# Fitting a helical minibinder to a Lactobacillaceae response regulator

A surface that mixes nonpolar and polar side chains poses a double problem: a binder must cover the greasy atoms while compensating the amides and charges for any water they lose. The site considered here, on a response regulator from Lactobacillaceae, was such a surface, a largely helical patch where alanine, isoleucine and methionine lay among asparagines, lysines and an aspartate. All structures and binding effects below were computed from modelled interfaces, and none was measured.

The target sequence, possibly a single domain of the protein, was: MFPIYLLEDDSKQRANFAAIIKNTIMIHDLAMGLICETDNSQTLMNFVDQTHQGLFFLDMQIGKQKDEGLSTAMKIREQIVGAQIVFITTHDELSILTLERKVSPLDYILKDKGLDNIKQNIIEDILKVNDLLKSDEYKRENMFNYHIGTQYYSIPISEIIYLSTSKLNPHRVTLITKTKRPNLSAI

The starting binder, a helical design of 89 residues, was: SSLIEEYQIAGARMIARFLEEFAQLDKEESKAKFEEYRAKAKELFKNYLILLKNDDDDDDDDDDVDELKEVHENFMKLLEILYEIFFKQ

Predicted structure:
Amino acid sequence: MFPIYLLEDDSKQRANFAAIIKNTIMIHDLAMGLICETDNSQTLMNFVDQTHQGLFFLDMQIGKQKDEGLSTAMKIREQIVGAQIVFITTHDELSILTLERKVSPLDYILKDKGLDNIKQNIIEDILKVNDLLKSDEYKRENMFNYHIGTQYYSIPISEIIYLSTSKLNPHRVTLITKTKRPNLSAI
Amino acid sequence: SSLIEEYQIAGARMIARFLEEFAQLDKEESKAKFEEYRAKAKELFKNYLILLKNDDDDDDDDDDVDELKEVHENFMKLLEILYEIFFKQ
């Protein structure tokens, strides 16, 4: 189950965003879950210390600090290189800081365009992350990896016609692939 | 489109998935799967109710809440009827 986290200090907005996230998961039957919805950045960071992945919806401003969400995102990025980060905020002027701090967010959603716009962007971002997860799983499950000396190779499993070993030289493997002539071998 | 229409569409998708999965289950698995889908339908209703009540631009919130409740009750009835059809086989 891929974890989703929400940081938002307005309780009404937090409830709306949480409902949108949960509905998207259920409607599309996604292998995801909303693990944390909180108004406190430290509560969120307690989960980050225990996870290797996630999609994080962050407001830039928590309480009086206009960039607390950015600071939180920087900490997440430091601990989880592949983290997917989405900002949901009223502060369009702070978007340049995400580039300067190299947070590399998936999206930057402005609240002032209304709840329908926020909803559509949250849905799109969740589905985008789901597509990325399927692509990574497909690559791992459908790739055969081997090396010849120090050279590393990877081919799709669908390209393999057969593998065989030699009784005369059991440390060698002959590999026949679809995109090459049938008697091509690799060690 | 209205939140109620979205709920109806989501419910229809859930029914279709339920029917597809249910056709492959024995009696004991069928009961467990039905209870799972009942719980999902209730959670979906609660989430749409949150969204409906928090829409500040809707002057007809009470009427819309009543309509959502009626749609939800009809959806729950449909789930029960479909389960009874499969259970009695």
């Amino acid at each position: 189950m891929f974890p989703i986290y929400l940081l938002e200090d307005d309780s009404k907005q937090r409830a709306n965003f949480a409902a949108i996230i949960k509905n998207t998961i259920m409607i599309h039957d996604l292998a995801m879950g909303l693990i944390c919805e909180t108004d406190n950045s430290q509560t969120l960071m307690n989960f980050v210390d225990q996870t290797h992945q996630g999609l994080f919806f962050l407001d830039m401003q928590i309480g009086k600090q206009k960039d607390e969400g950015l600071s939180t995102a920087m900490k997440i990025r430091e601990q989880i290189v592949g983290a997917q980060i989405v900002f949901i905020t009223t502060h369009d002027e702070l978007s340049i800081l995400t580039l300067e701090r190299k947070v590399s967010p998936l999206d930057y959603i402005l609240k002032d365009k209304g709840l329908d716009n926020i909803k559509q962007n949250i849905i799109e971002d969740i589905l985008k992350v789901n597509d990325l997860l399927k692509s990574d799983e497909y690559k791992r499950e459908n790739m055969f990896n081997y090396h010849i000396g120090t050279q590393y190779y990877s081919i799709p499993i669908s390209e393999i016609i057969y593998l065989s070993t030699s009784k005369l030289n059991p440390h060698r493997v002959t590999l026949i692939t679809k995109t090459k002539r049938p008697n091509l071998s690799a060690i | 489109s209205s939140l109620i229409e979205e709920y109806q569409i989501a419910g229809a998708r859930m029914i279709a998935r339920f029917l597809e999965e249910f056709a492959q289950l024995d009696k004991e698995e069928s009961k467990a799967k039905f209870e799972e889908y009942r719980a999902k339908a209730k959670e979906l209703f609660k989430n749409y109710l949150i969204l409906l009540k928090n829409d500040d631009d809707d002057d007809d919130d009470d009427d819309d809440v009543d309509e959502l409740k009626e749609v939800h009750e009809n959806f729950m009835k449909l789930l029960e009827i479909l389960y009874e059809i499969f259970f009695k086989q």

Each candidate was made by mutating the binder in the best design so far.

Candidate 1. Introduced into the starting design, Arg17 to Lys, Glu43 to Ala, Asn47 to Asp and Leu51 to Ile produced a predicted loss in binding. On the first helix, Arg17 had formed a salt bridge with target Asp29 and a hydrogen bond to the backbone of target Ile27. On the second, Glu43 had rested against target Met26, Asn47 had hydrogen-bonded to target Asn23, and Leu51 had covered target Asn16, Ala19 and Ile20. The mutant could not be placed reliably, and no single mutation could be blamed.

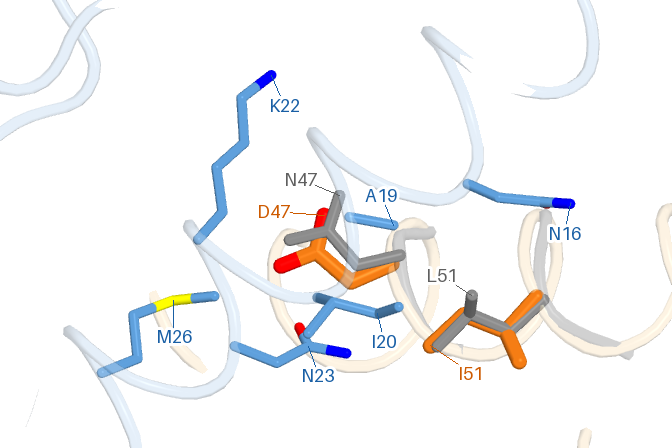
Asn47 to Asp and Leu51 to Ile, laid onto the earlier pose near target Ala19, Ile20 and Asn23, with old side chains gray, new ones orange and target residues blue. These views use one predicted model apiece and draw its polar contacts as dashes; some don't hold up in repeat predictions, and the text doesn't count them.

Candidate 2. When Glu43 to Gln was applied alone, contact with the target was predicted to weaken. Glu43 had lain against target Met26, and glutamine offered nearly the same shape without the charge. This suggested that the charge mattered, although the glutamate had shown no salt bridge to the target and the mutant gave no dependable pose to inspect.

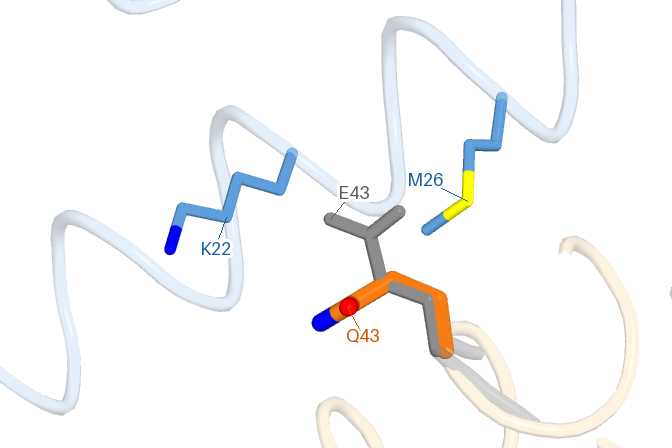
Glu43 to Gln, laid onto the earlier pose beside target Lys22 and Met26.

Candidate 3. Computationally, the binder carrying Arg17 to His bound unfavorably compared with the starting design. Its position on the target became uncertain. Histidine is shorter than arginine and mostly uncharged at neutral pH, so it probably could not both pair with target Asp29 and reach the backbone of target Ile27.

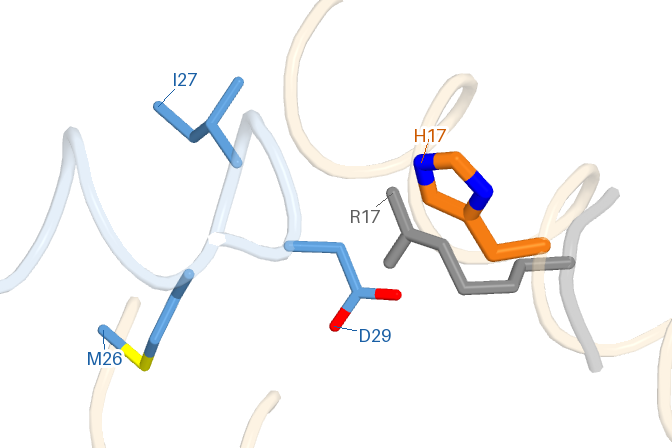
Arg17 to His, with target Met26, Ile27 and Asp29.

Candidate 4. The Ala10 to Gly form of the binder was predicted to grip the target more tightly. The alanine methyl group, on the first helix, had pressed against target Ile27, whereas glycine only grazed it. Glycine usually costs helix stability, and the reduced contact did not explain the gain, though removing the methyl may have let neighboring residues settle better. This became the best design so far.

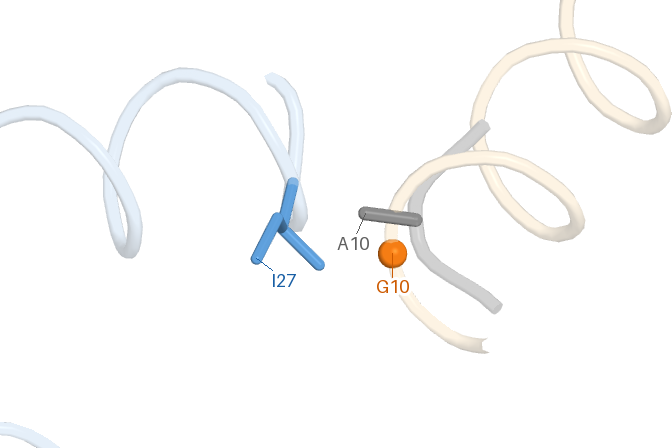
Ala10 to Gly, beside target Ile27.

Candidate 5. Introduced into the best design so far, Gln8 to Glu, Lys46 to Glu, Asp61 to Lys and Gln89 to Ser produced a computed gain in binding. These positions, spread over the three helices and the chain end, had no persistent target contact before or after. A changed charge distribution may have helped, but the contacts supplied no explanation. All four mutations were carried forward.

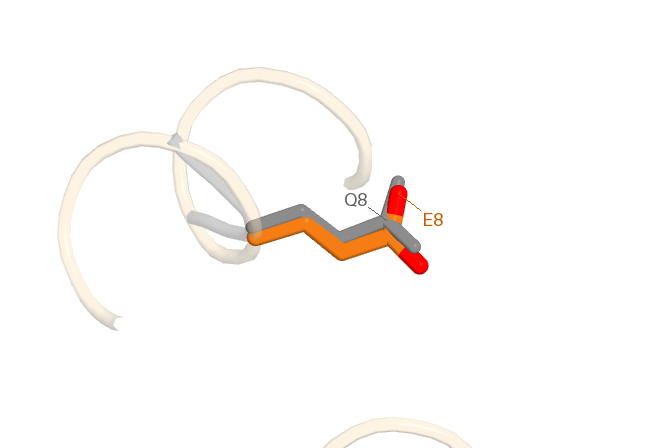
Gln8 to Glu, with no target residue near enough to draw.

Candidate 6. When Arg17 to Gln, Lys40 to Leu, Glu43 to Gln and Leu51 to Phe were applied, predicted binding weakened greatly. No trustworthy pose emerged. Arg17 and the second helix's Lys40 had both formed salt bridges with target Asp29, which neutral replacements could not do. Phenylalanine may also have crowded the place of Leu51 against target Ala19 and Ile20, and Glu43 to Gln had already been unfavorable alone.

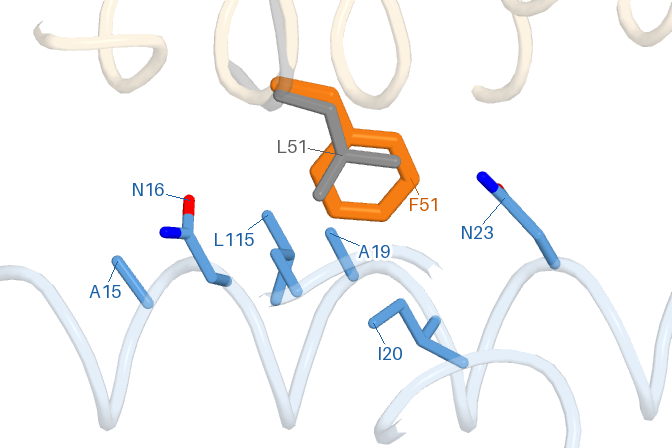
Leu51 to Phe, laid onto the earlier pose near target Asn16, Ala19 and Ile20.

Candidate 7. Computationally, the binder carrying Glu6 to Tyr, Arg13 to Ser and Tyr48 to Asn bound less well than the best design so far. Position 6 exchanged a salt bridge with target Lys119 for packing against target Ile27 and Ile123, and binder Ser2 gained a hydrogen bond to target Asp116. The shorter Ser13 and Asn48, however, scarcely reached target Ile27 and Asn23, respectively. The new contacts apparently did not repay those surrendered.

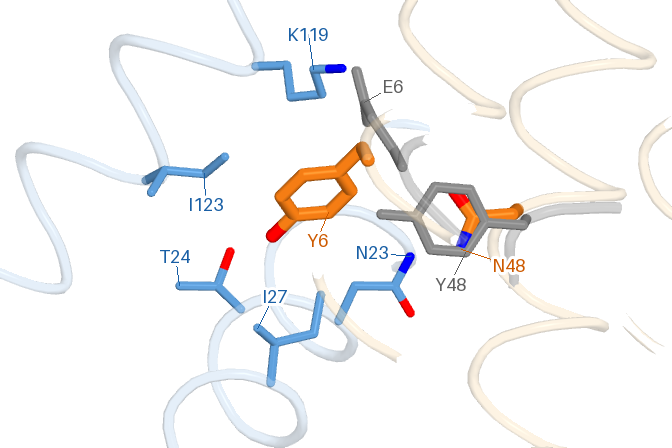
Glu6 to Tyr and Tyr48 to Asn, with target Asn23, Ile27, Lys119 and Ile123.

Candidate 8. The form with Leu44 to Phe, Ile50 to Val and Asn54 to Arg was predicted to grip far less tightly. Along the second helix, Leu44 had fitted against target Asn23, Met26 and Ile27, Ile50 had covered target Ala15, and Asn54 had hydrogen-bonded to target Asn16 beside target Lys12. The mutant's placement was unresolved, so crowding by phenylalanine and repulsion between arginine and target Lys12 remained only plausible causes.

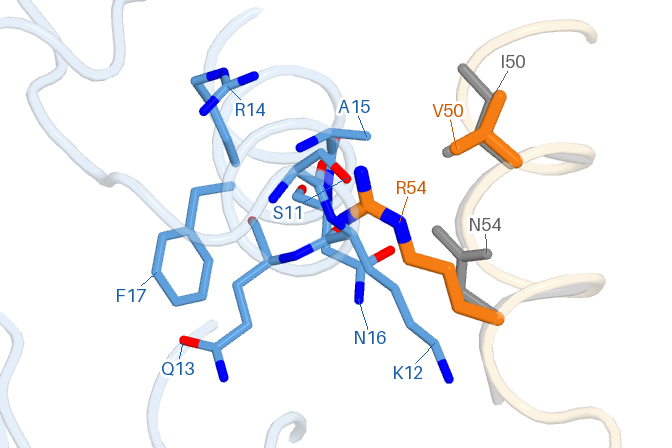
Asn54 to Arg and Ile50 to Val, laid onto the earlier pose near target Lys12, Ala15 and Asn16.

Candidate 9. Introduced together, Arg13 to Met, Lys40 to Arg and Asn54 to Gly produced a large predicted loss in binding. Met13 still lay against target Ile27, and Arg40 kept the salt bridge to target Asp29. Gly54 made a backbone hydrogen bond to target Lys12 but lacked the asparagine's packing and its hydrogen bond to target Asn16. Position 54 was therefore the likeliest cause, although it was not tested alone.

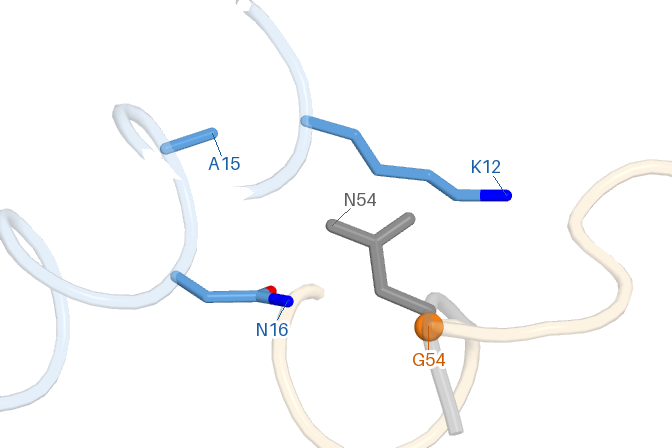
Asn54 to Gly, with target Lys12, Ala15 and Asn16.

Candidate 10. When Glu5 to Asp, Arg13 to Val and Leu82 to Ile were applied, contact with the target was expected to strengthen. The pose shifted, and Val13 only brushed target Ile27, against which arginine had packed. Positions 5 and 82 made no lasting target contact in either form. The binder may have found a better seat, but the individual contacts did not account for the gain. All three mutations were kept.

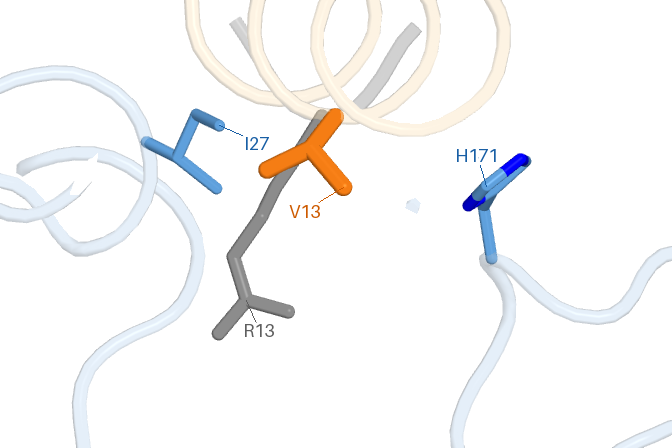
Arg13 to Val near target Ile27 and His171, with the old binder laid onto the new pose.

Candidate 11. Computationally, the binder carrying Ile9 to Val, Ala16 to Glu, Glu21 to Tyr and Tyr48 to His bound unfavorably compared with the best design so far. Tyr21 replaced a like-charge approach to target Asp29 with a hydrogen bond, and His48 hydrogen-bonded to target Asn23, while positions 9 and 16 stayed out of steady contact. The binder shifted, bringing Val13 against target Ile27 and Lys40 against target Met26. Arg17, however, lost its salt bridge to target Asp29, which may have outweighed these additions.

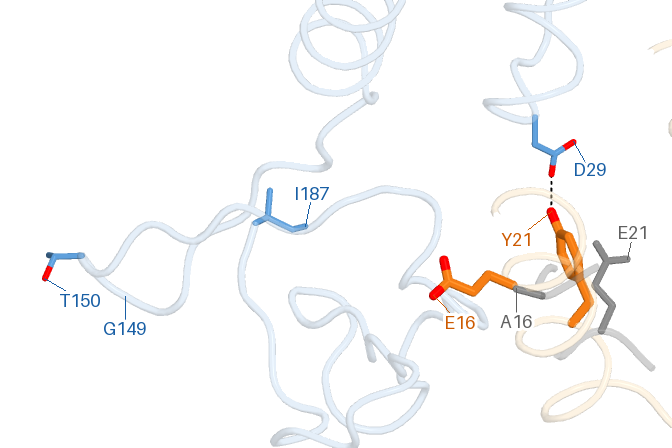
Glu21 to Tyr and Ala16 to Glu, with target Asp29, Gly149, Thr150 and Ile187.

Candidate 12. The form with Leu19 to Phe, Glu43 to Phe, Ile50 to Leu and Asn74 to Asp had a far weaker modelled grip. Phe43 and Leu50 still met target Met26 and Ala15, respectively, and positions 19 and 74 had no regular target partner. In a shifted pose, Val13 reached target Ile27 and Arg17 reached target His28. Yet Arg17 lost its bonds to target Asp29 and the target Ile27 backbone, and Leu44 left target Met26. The ring at position 43 may have displaced these neighbors.

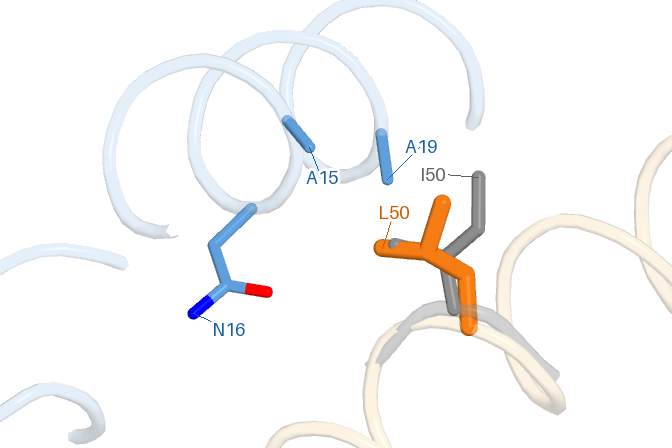
Ile50 to Leu, with target Ala15, Asn16 and Ala19.

Candidate 13. Introduced into the best design so far, Tyr7 to Phe and Ala41 to Ile produced a predicted gain in binding. Neither position consistently touched the target before or after, but the pose moved. Both mutations increased hydrophobicity and may have adjusted how the first and second helices packed, an indirect effect that the contacts could not establish. Both were carried forward.

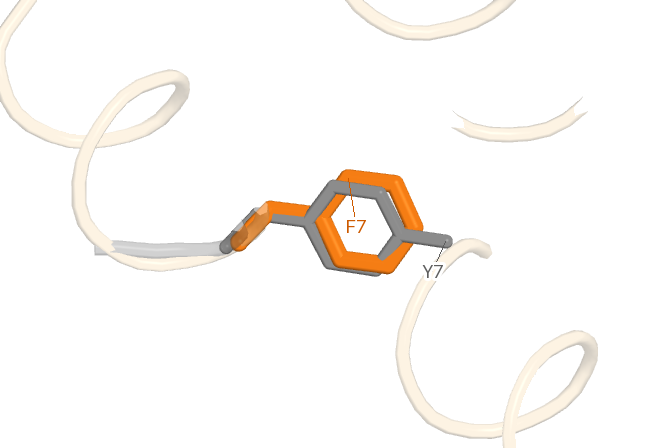
Tyr7 to Phe, with no target residue close enough to appear.

Candidate 14. When Met14 to Ile and Ile50 to Leu were applied, binding was predicted to persist about unchanged. Ile14 took over the methionine's contact with target Met26, and Leu50 stayed against target Ala15, although Arg17 lost a hydrogen bond to the backbone of target Met26. Similar nonpolar side chains thus seemed acceptable here, making Leu50 an unlikely sole cause of the loss in candidate 12. The mutations were not kept.

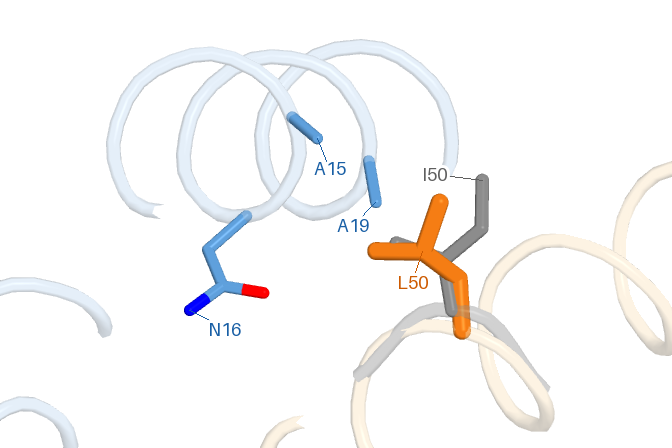
Ile50 to Leu, beside target Ala15, Asn16 and Ala19.

Candidate 15. Computationally, the binder carrying Glu43 to Leu, Asn47 to Met, Tyr48 to Ser and Leu51 to Tyr bound far less favorably than the best design so far. No reliable arrangement was found. Methionine could not reproduce the amide hydrogen bond to target Asn23, and serine was probably too small to cover that residue as Tyr48 had. Tyrosine may also have been too bulky beside target Ala19, while position 43 again lost its charge.

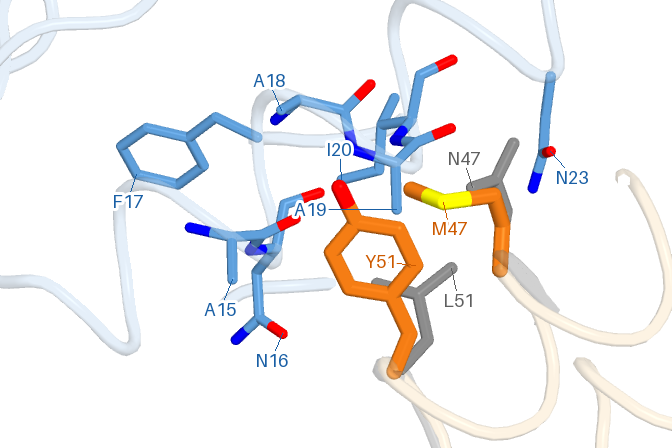
Leu51 to Tyr and Asn47 to Met, laid onto the earlier pose near target Asn16, Ala19, Ile20 and Asn23.

Candidate 16. The form with Arg17 to Lys and Glu43 to Gln was predicted to grip less tightly. Arg17 had by now been hydrogen-bonding to the backbone of target Met26 and Ile27 while resting against target Asp29. Lys17 retained only the bond to target Ile27, suggesting that charge could not substitute for arginine's broad guanidinium group. Gln43 still touched target Met26 but, given candidate 2, may have shared responsibility.

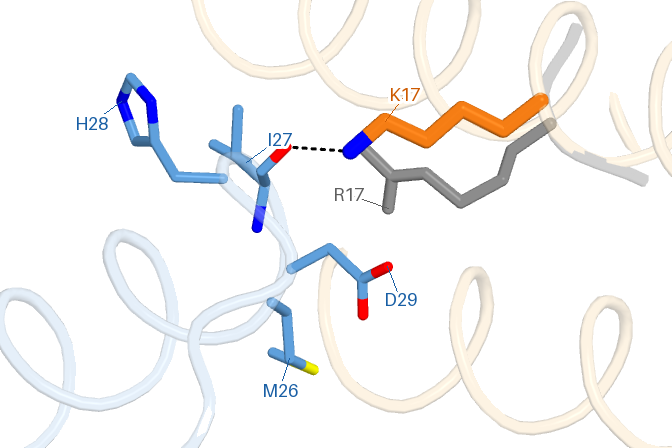
Arg17 to Lys, with target Met26, Ile27, His28 and Asp29.

Candidate 17. Introduced into the best design so far, Ile9 to Glu, Phe34 to His and Tyr48 to Phe produced essentially no net change in predicted binding. Positions 9 and 34 remained without stable target contacts. Phe48 lay against target Asn23 as tyrosine had, implying that the ring supplied this contact and the hydroxyl was dispensable. These mutations were not adopted.

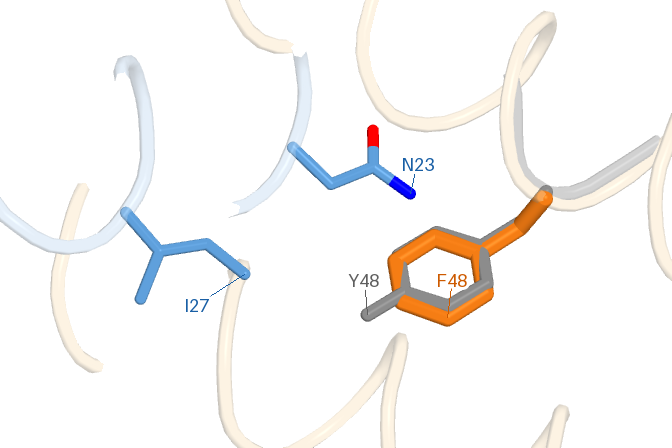
Tyr48 to Phe, with target Asn23 and Ile27.

The best design overall was candidate 13: SSLIDEFEIGGAVMIARFLEEFAQLDKEESKAKFEEYRAKIKELFENYLILLKNDDDDDDKDDDVDELKEVHENFMKLLEIIYEIFFKS

It combined the mutations of candidates 4, 5, 10 and 13 and was predicted to bind far better than the start. Its confidently modelled interface retained the starting contact residues of the second helix, and now included Met14 against target Met26 and a salt bridge from binder loop residue Asp56 to target Lys12.

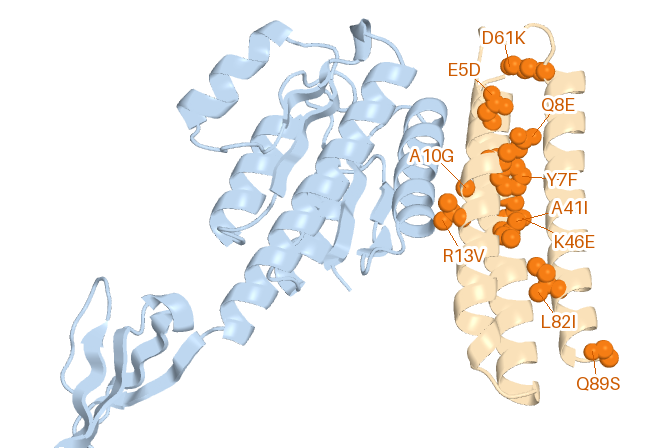
The whole final complex, with the target pale blue, the binder pale orange and side chains that differ from the start as orange spheres.

The predictions favored a binder whose second helix matched the target's alternating chemistry. Aliphatic side chains covered the nonpolar patches: Leu44 on target Met26 and Ile27, isoleucine or leucine at 50 on target Ala15, and Leu51 on target Ala19 and Ile20. The amides of Asn47 and Asn54 paired with target Asn23 and Asn16, supported by a tyrosine or phenylalanine ring at 48 and glutamate at 43. On the first helix, they favored arginine at 17 to engage the target backbone near Asp29, a nonpolar residue at 14, and glycine over alanine at 10. Acidic residues at 6 and 56 met the target's lysines.

The clearest changes to avoid, each unfavorable alone in the predictions, were histidine at 17 and glutamine at 43. Aromatic rings at 43, 44 or 51, small residues at 48 and replacement of either interface asparagine were also disfavored, though only in combinations. The predicted gains came from candidates that preserved these positions while trimming side chains beside target Ile27 or changing residues outside the direct interface.